# Side-chain swaps in a minibinder against an eL8/eL30/eS12/Gadd45 domain

The starting design is an 87-residue helical minibinder set against a ribosomal protein eL8/eL30/eS12/Gadd45 domain-containing protein. All structures and outcomes here are computed, and none rests on a binding measurement.

Target sequence: MNLLGLATRARKTVSGTELVIGEIKKGKLKCIIIASDLAENSHKEVLAALNDRPIPVVDAFSADEISQAVGKRRKVLALTDQGFAKALLAKIKEGV

Starting design: SKLSRGEKRREMERAVRELRRRTEYLLREARAGKMAAEFALVQGASAFHRLRRKVERLDPGAFSIVRRLRRIARRFIAEADKIEAKQ

A model of the two together, with the target as the first chain:
């Protein structure tokens, strides 16, 4: 079971492009995960919604990996828990 | 759509150039204090993984290109870690 699946079962995620964009200004999002194979214009839509907010964006996972974690077809996910977000970011850095 | 061998090679070289430019930008912003070093670390490390996957999809045997990407990312992480330690 991967870290995204654990976070989803712990109810520490927001899934779906529209929901993630809508949550950006509420200050609860600790990390945004965008599918590595997301279409360019959709990727730009999420980045535009950030509007210089310093929420980390991780684009290291495919849409398939994100979808498996949440149990439905999703290309954008966000973490609302700092512990899960820090663990994910550490794994990303370690895999370099 | 399908790319020729030559087109795939050009795309892979573009990935290397993209990572180099992005990590240089991130370091410049972090050194100037316009961006937290930890934030830059995440953006650069994530960009490495995205571009590595793109290269591997284009040519699973492109080991030398992946090594070049990894070298860029590791140098970037080392520099960003130095900036973080000063903050």
């Amino acid at each position: 079971m991967n870290l995204l699946g654990l976070a989803t079962r712990a109810r520490k995620t927001v899934s779906g492009t529209e929901l993630v964009i809508g949550e950006i200004k509420k200050g609860k999002l600790k990390c945004i995960i965008i599918a590595s194979d997301l279409a360019e214009n959709s990727h730009k839509e999420v980045l535009a919604a950030l509007n210089d907010r310093p929420i980390p964006v991780v684009d290291a996972f495919s849409a398939d990996e994100i979808s498996q974690a949440v149990g439905k077809r999703r290309k954008v996910l966000a973490l609302t828990d700092q512990g899960f977000a820090k663990a994910l970011l550490a794994k990303i850095k370690e895999g370099v | 759509s399908k790319l020729s061998r030559g087109e795939k090679r050009r795309e892979m070289e573009r990935a290397v150039r993209e990572l180099r430019r992005r990590t240089e930008y991130l370091l410049r912003e972090a050194r100037a204090g316009k961006m937290a070093a930890e934030f830059a670390l995440v953006q650069g490390a994530s960009a490495f993984h995205r571009l590595r996957r793109k290269v591997e999809r284009l040519d699973p045997g492109a080991f030398s290109i992946v090594r070049r990407l990894r070298r860029i990312a590791r140098r970037f992480i080392a520099e960003a870690d130095k900036i973080e330690a000063k903050q």

Binder helix 2 lays Phe39, Val42 and Ala45 on a nonpolar target surface that includes Pro56, Leu89 and Ile92, while its Gln43, Ser46, Arg50 and Arg53 make polar contacts along target residues 57 to 60. Binder Phe48 and His49, together with helix 3, surround the end of the target chain at Gly95 and Val96. Each variant is compared with its parent, the best design up to that point.

## The face of helix 2 and its surroundings

The V42I variant is predicted to bind more tightly than the starting design and becomes the parent. Like valine, isoleucine rests against target Pro56 and Leu89. Its extra carbon probably fills the nonpolar space between them more fully.

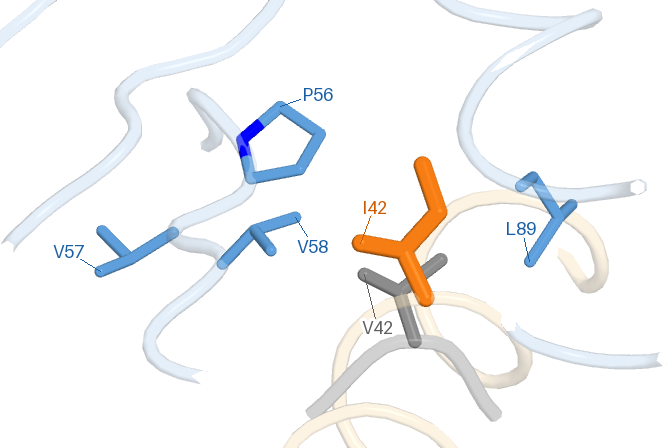
V42I beside target Pro56 and Leu89, with the old side chain gray, the new one orange and target residues blue. Each close-up shows one of several predicted models, with close polar atoms joined by dashes; the text follows the consensus of the predictions, so the two can differ.

R52K leaves predicted binding about the same and is not kept. Neither arginine nor lysine holds a lasting contact with the target here, and the positive charge is preserved.

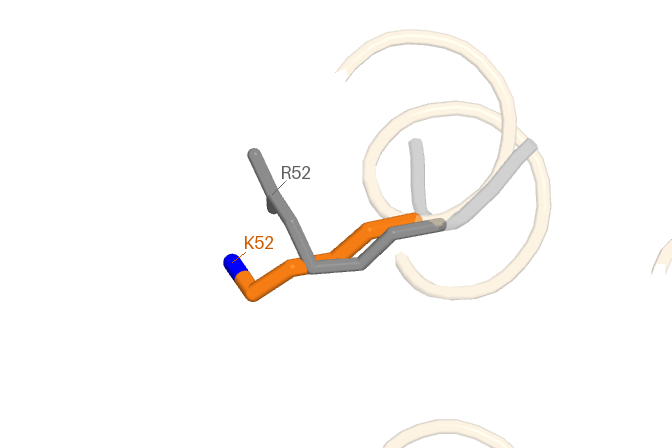
R52K, with no target residue near enough to draw.

F48M underperforms the parent in silico. Methionine still meets target Val96, but a flexible chain may cover that residue less well than a flat, rigid ring.

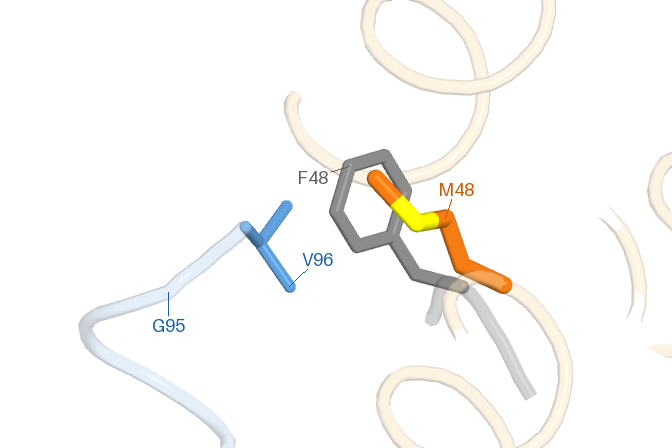
F48M beside target Gly95 and Val96.

With F48R, the design is expected to be a far weaker binder. The complex has no reliable modelled arrangement, so new contacts cannot be assigned. Placing a charge where the ring meets nonpolar target Val96 is a plausible cause.

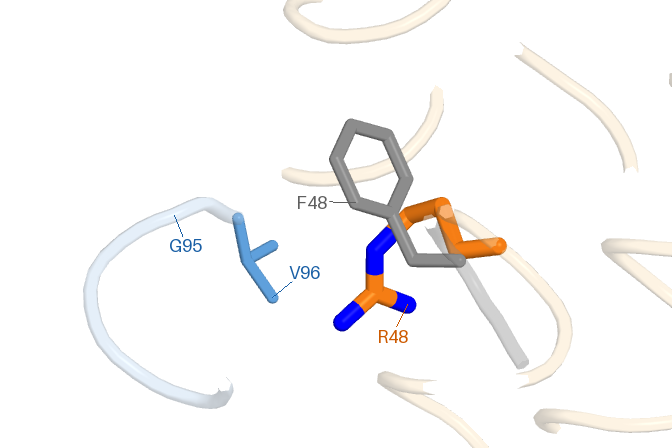
F48R near target Gly95 and Val96.

A45V/K86L outperforms the parent in silico, and both swaps carry forward. Binder Val45 keeps alanine's contact with target Ile92 and also reaches Lys93, while binder Glu38 gains a hydrogen bond to target Gln82. Binder position 86, on helix 3, has no stable target contact before or after. Fuller packing by valine is the likelier explanation, although the swaps are not tested separately.

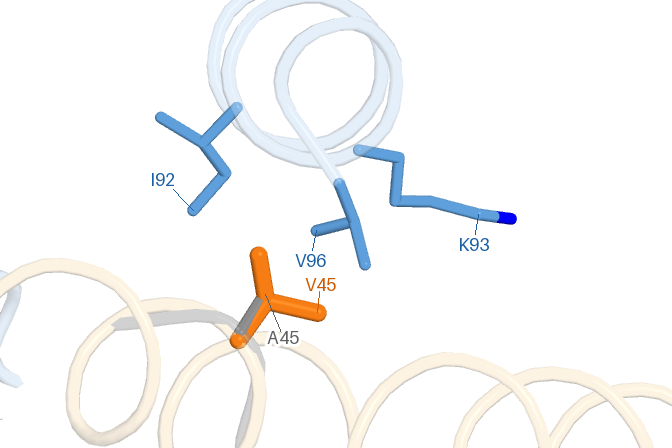
A45V among target Ile92, Lys93 and Val96.

F39Y performs on a par with the parent in silico and is set aside. Either ring lies on target Pro54, Ile55 and Pro56, and the hydroxyl adds no hydrogen bond to the target. Binder Ser46 loses contact with target Val58 at no evident cost.

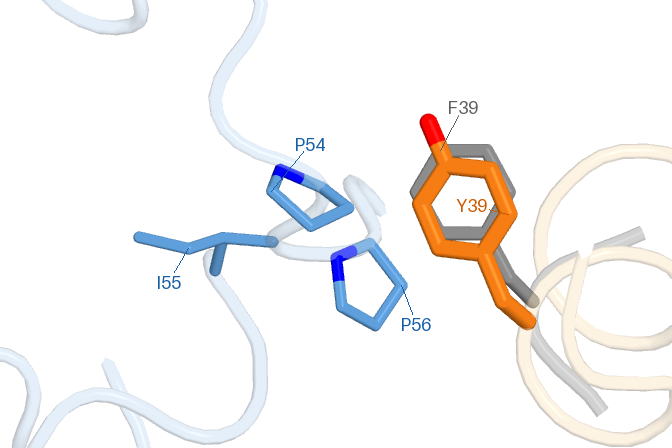
F39Y against target Pro54, Ile55 and Pro56.

Predicted binding is essentially unchanged by F48Y, so phenylalanine stays. Tyrosine maintains the contact with target Val96, though binder Arg70 loses its hydrogen bond to the target Gly95 backbone. Taken with the methionine and arginine variants, this suggests that position 48 prefers an aromatic ring.

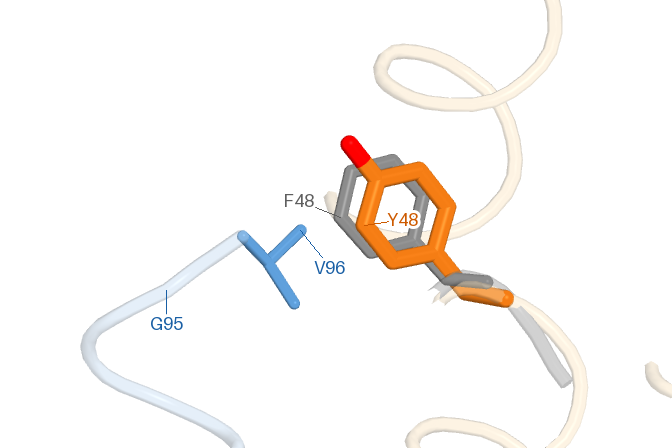
F48Y beside target Gly95 and Val96.

V45A/R74K is predicted to bind more weakly. Alanine retains target Ile92 but gives up Lys93, whereas the new lysine, like arginine, touches target Val96 and bonds to its backbone. Binder Leu41 picks up target Lys93, but binder Glu38 and Ser46 lose target Gln82 and Val58, respectively. The result fits a benefit from valine at position 45 without excluding a cost from R74K.

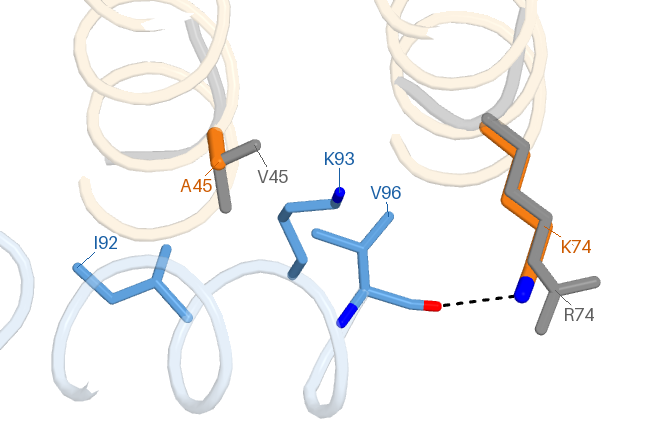
V45A/R74K with target Ile92, Lys93 and Val96.

F39V/V45F underperforms by a wide margin in silico, and its placement on the target is uncertain. Valine may cover too little of the target loop from Pro54 to Pro56, and phenylalanine may crowd target Ile92 and Lys93. Either swap, or both, could be responsible.

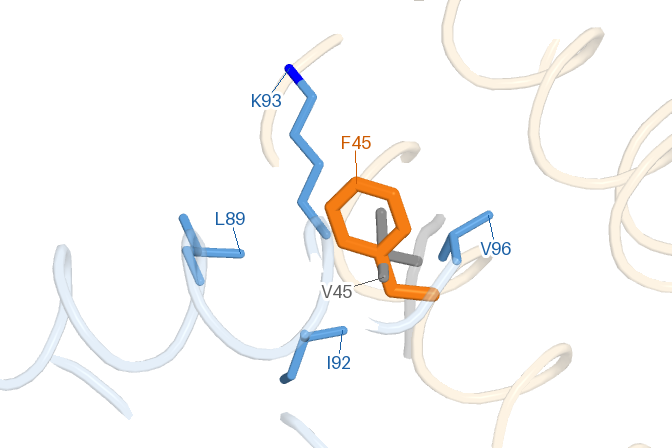
V45F among target Leu89, Ile92, Lys93 and Val96.

## The flanks and polar contacts of helix 2

L41M is expected to give a weaker binder. Methionine keeps leucine's contact with target Leu89 and adds Lys93, while binder Ser46 parts from target Val58. These changes do not clearly explain the result, since F39Y tolerates the same loss.

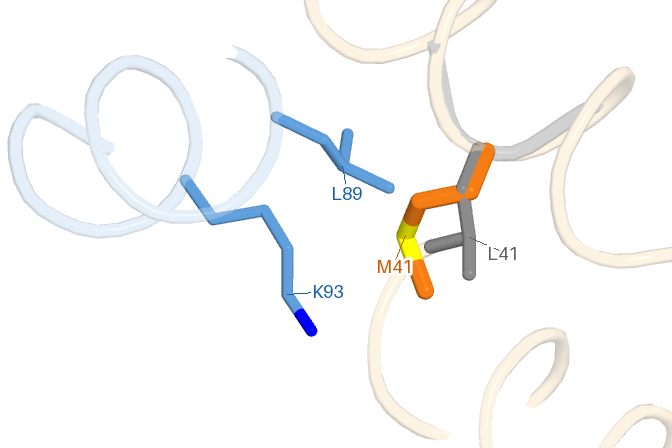
L41M beside target Leu89 and Lys93.

The L41F/Q43E variant is predicted to bind far more weakly. Phenylalanine touches target Lys93 as well as Leu89, and glutamate preserves glutamine's hydrogen bond to the target Val57 backbone, so the contacts offer no direct explanation. Partly burying a negative charge against backbone could be costly, and the ring may fit less well than leucine.

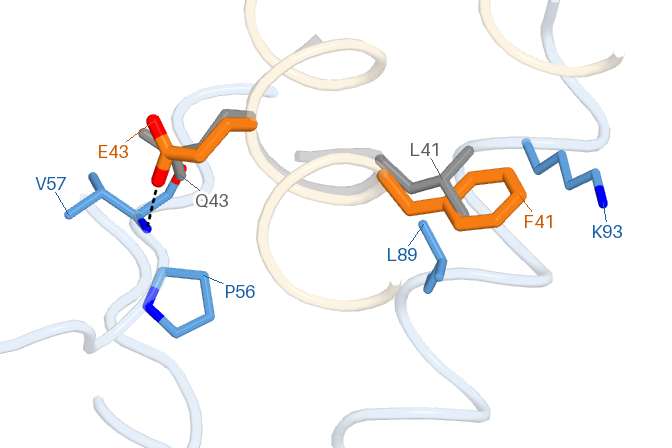
L41F/Q43E with target Pro56, Val57, Leu89 and Lys93.

In silico, R53L/D81Y underperforms the parent. Binder Arg53 bonds to the target Ala60 backbone and pairs with target Glu65, whereas leucine only grazes target Ser36 and Ala60. On helix 3, tyrosine replaces aspartate's salt bridge to target Lys93 with a hydrogen bond. Binder Glu38 also loses target Gln82 and Lys86, and binder Leu41 loses target Leu89. Lost charge pairing may contribute at either swapped site.

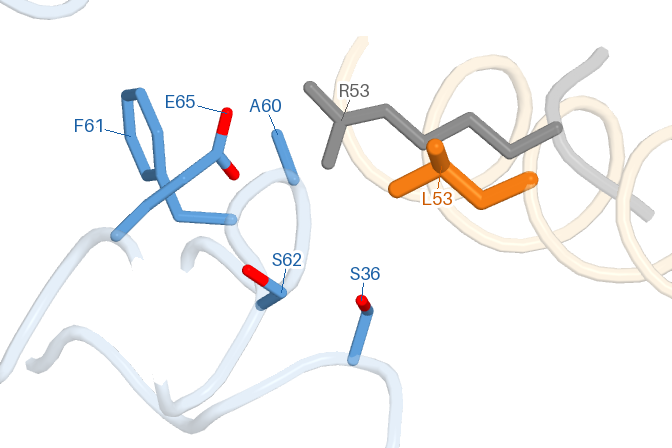
R53L near target Ser36, Ala60 and Glu65.

H49S is expected to be a much weaker binder. Histidine sits against target Ala60, Ile92 and Gly95 and forms a hydrogen bond to the Ile92 backbone, while serine sustains no target contact. It is presumably too short to replace a ring that supplies both packing and a polar anchor.

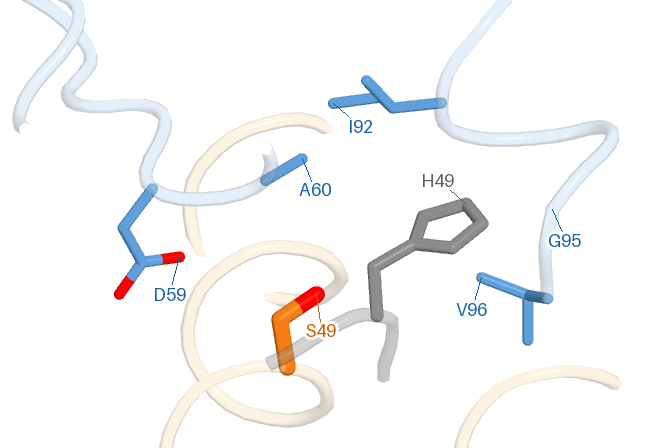
H49S with target Ala60, Ile92 and Gly95.

R50H/A73D is predicted to bind much more weakly, with no dependable model of the complex. Histidine, shorter and mostly neutral, is unlikely to preserve the salt bridge from binder Arg50 to target Asp59. Aspartate also puts a charge where binder Ala73 lightly brushes target Val96. The two effects cannot be separated.

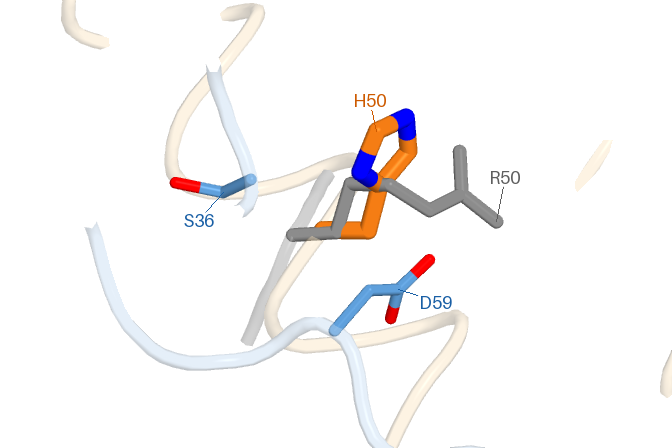
R50H near target Ser36 and Asp59.

I42F is expected to be a stronger binder and becomes the parent. The ring keeps isoleucine's contacts with target Pro56 and Leu89 and extends to Cys31, Val58 and Ala85. The progression from valine through isoleucine to phenylalanine suggests a hydrophobic pocket that the smaller residues leave partly empty.

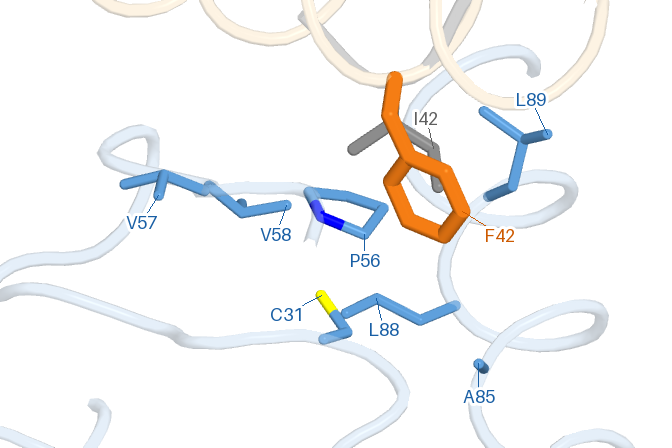
I42F among target Cys31, Pro56, Val58, Ala85 and Leu89.

## Helix 3 and the end of the target chain

E84L makes no appreciable difference in silico and is not adopted. Neither glutamate nor leucine engages the target consistently, so the added nonpolar surface apparently has nothing to cover.

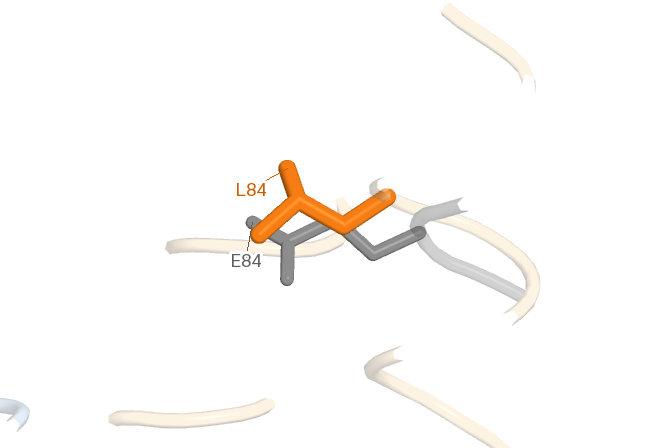
E84L, with no target residue within drawing range.

R53L/A73W is predicted to bind far more weakly. In this parent, binder Arg53 only skims target Ser36 and Ala60, and leucine skims Ser36 alone. Tryptophan turns alanine's marginal contact into packing against target Lys93, Gly95 and Val96. However, binder Arg70 loses its hydrogen bond to target Gly95, and binder Arg74 loses both its bond to and its packing with target Val96. The bulky ring may displace these arginines, although R53L could contribute.

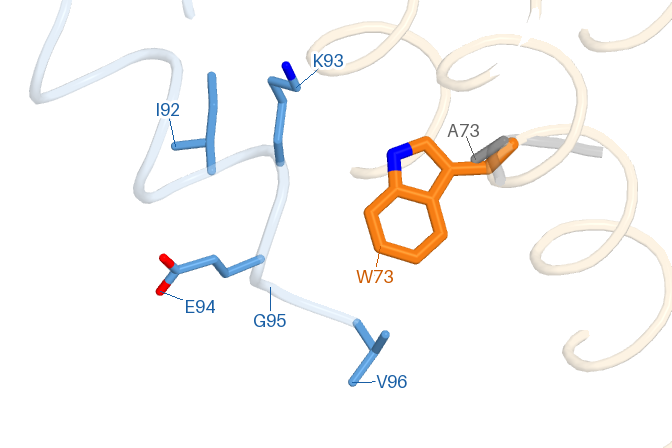
A73W beside target Lys93, Gly95 and Val96.

R70L/A73F strongly underperforms in silico. Both new side chains touch target Val96, but leucine cannot make arginine's hydrogen bond to the target Gly95 backbone. Binder Arg74 and Ile77 also lose their hold on Val96. Added nonpolar bulk again seems a poor exchange for polar contacts with the exposed backbone, though neither swap is isolated.

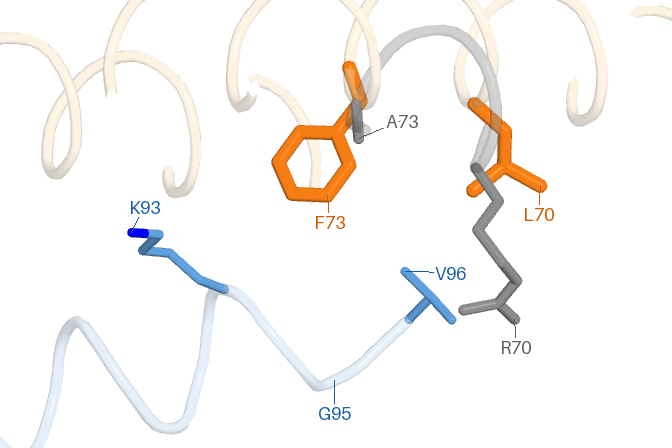
R70L/A73F beside target Lys93, Gly95 and Val96.

## The whole interface

The best design is the I42F variant, which carries V42F/A45V/K86L relative to the start. It is predicted to bind far more tightly than the starting design, and its interface is modelled with confidence.

Final design: SKLSRGEKRREMERAVRELRRRTEYLLREARAGKMAAEFALFQGVSAFHRLRRKVERLDPGAFSIVRRLRRIARRFIAEADKIEALQ

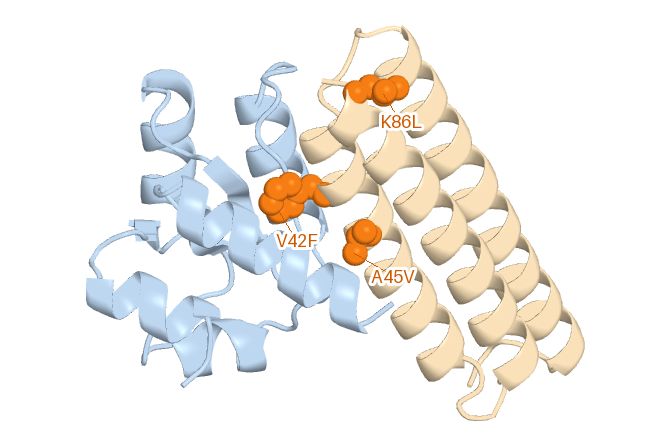
The final complex, with the target pale blue, the binder pale orange and side chains that differ from the start as orange spheres.

The predictions favor a binder whose helix 2 fills the nonpolar surface between target Pro56, Leu89 and Ile92. That means phenylalanine at binder position 42, leucine at 41 and probably valine at 45, with an aromatic ring at 48 to cover target Val96. Phenylalanine and tyrosine serve about equally at 39. Binder His49 appears central, combining packing with a backbone hydrogen bond.

On the less direct evidence of paired swaps, the predictions also favor keeping binder Gln43, Arg70 and Arg74 against the target backbone, and binder Arg50 and Asp81 opposite target Asp59 and Lys93. They argue against a flexible or charged residue at 48, a short one at 49 and, more tentatively, large rings at 45 or 73 and acids at 43 or 73. Extra bulk appears useful where it fills a pocket and leaves the surrounding polar contacts largely in place.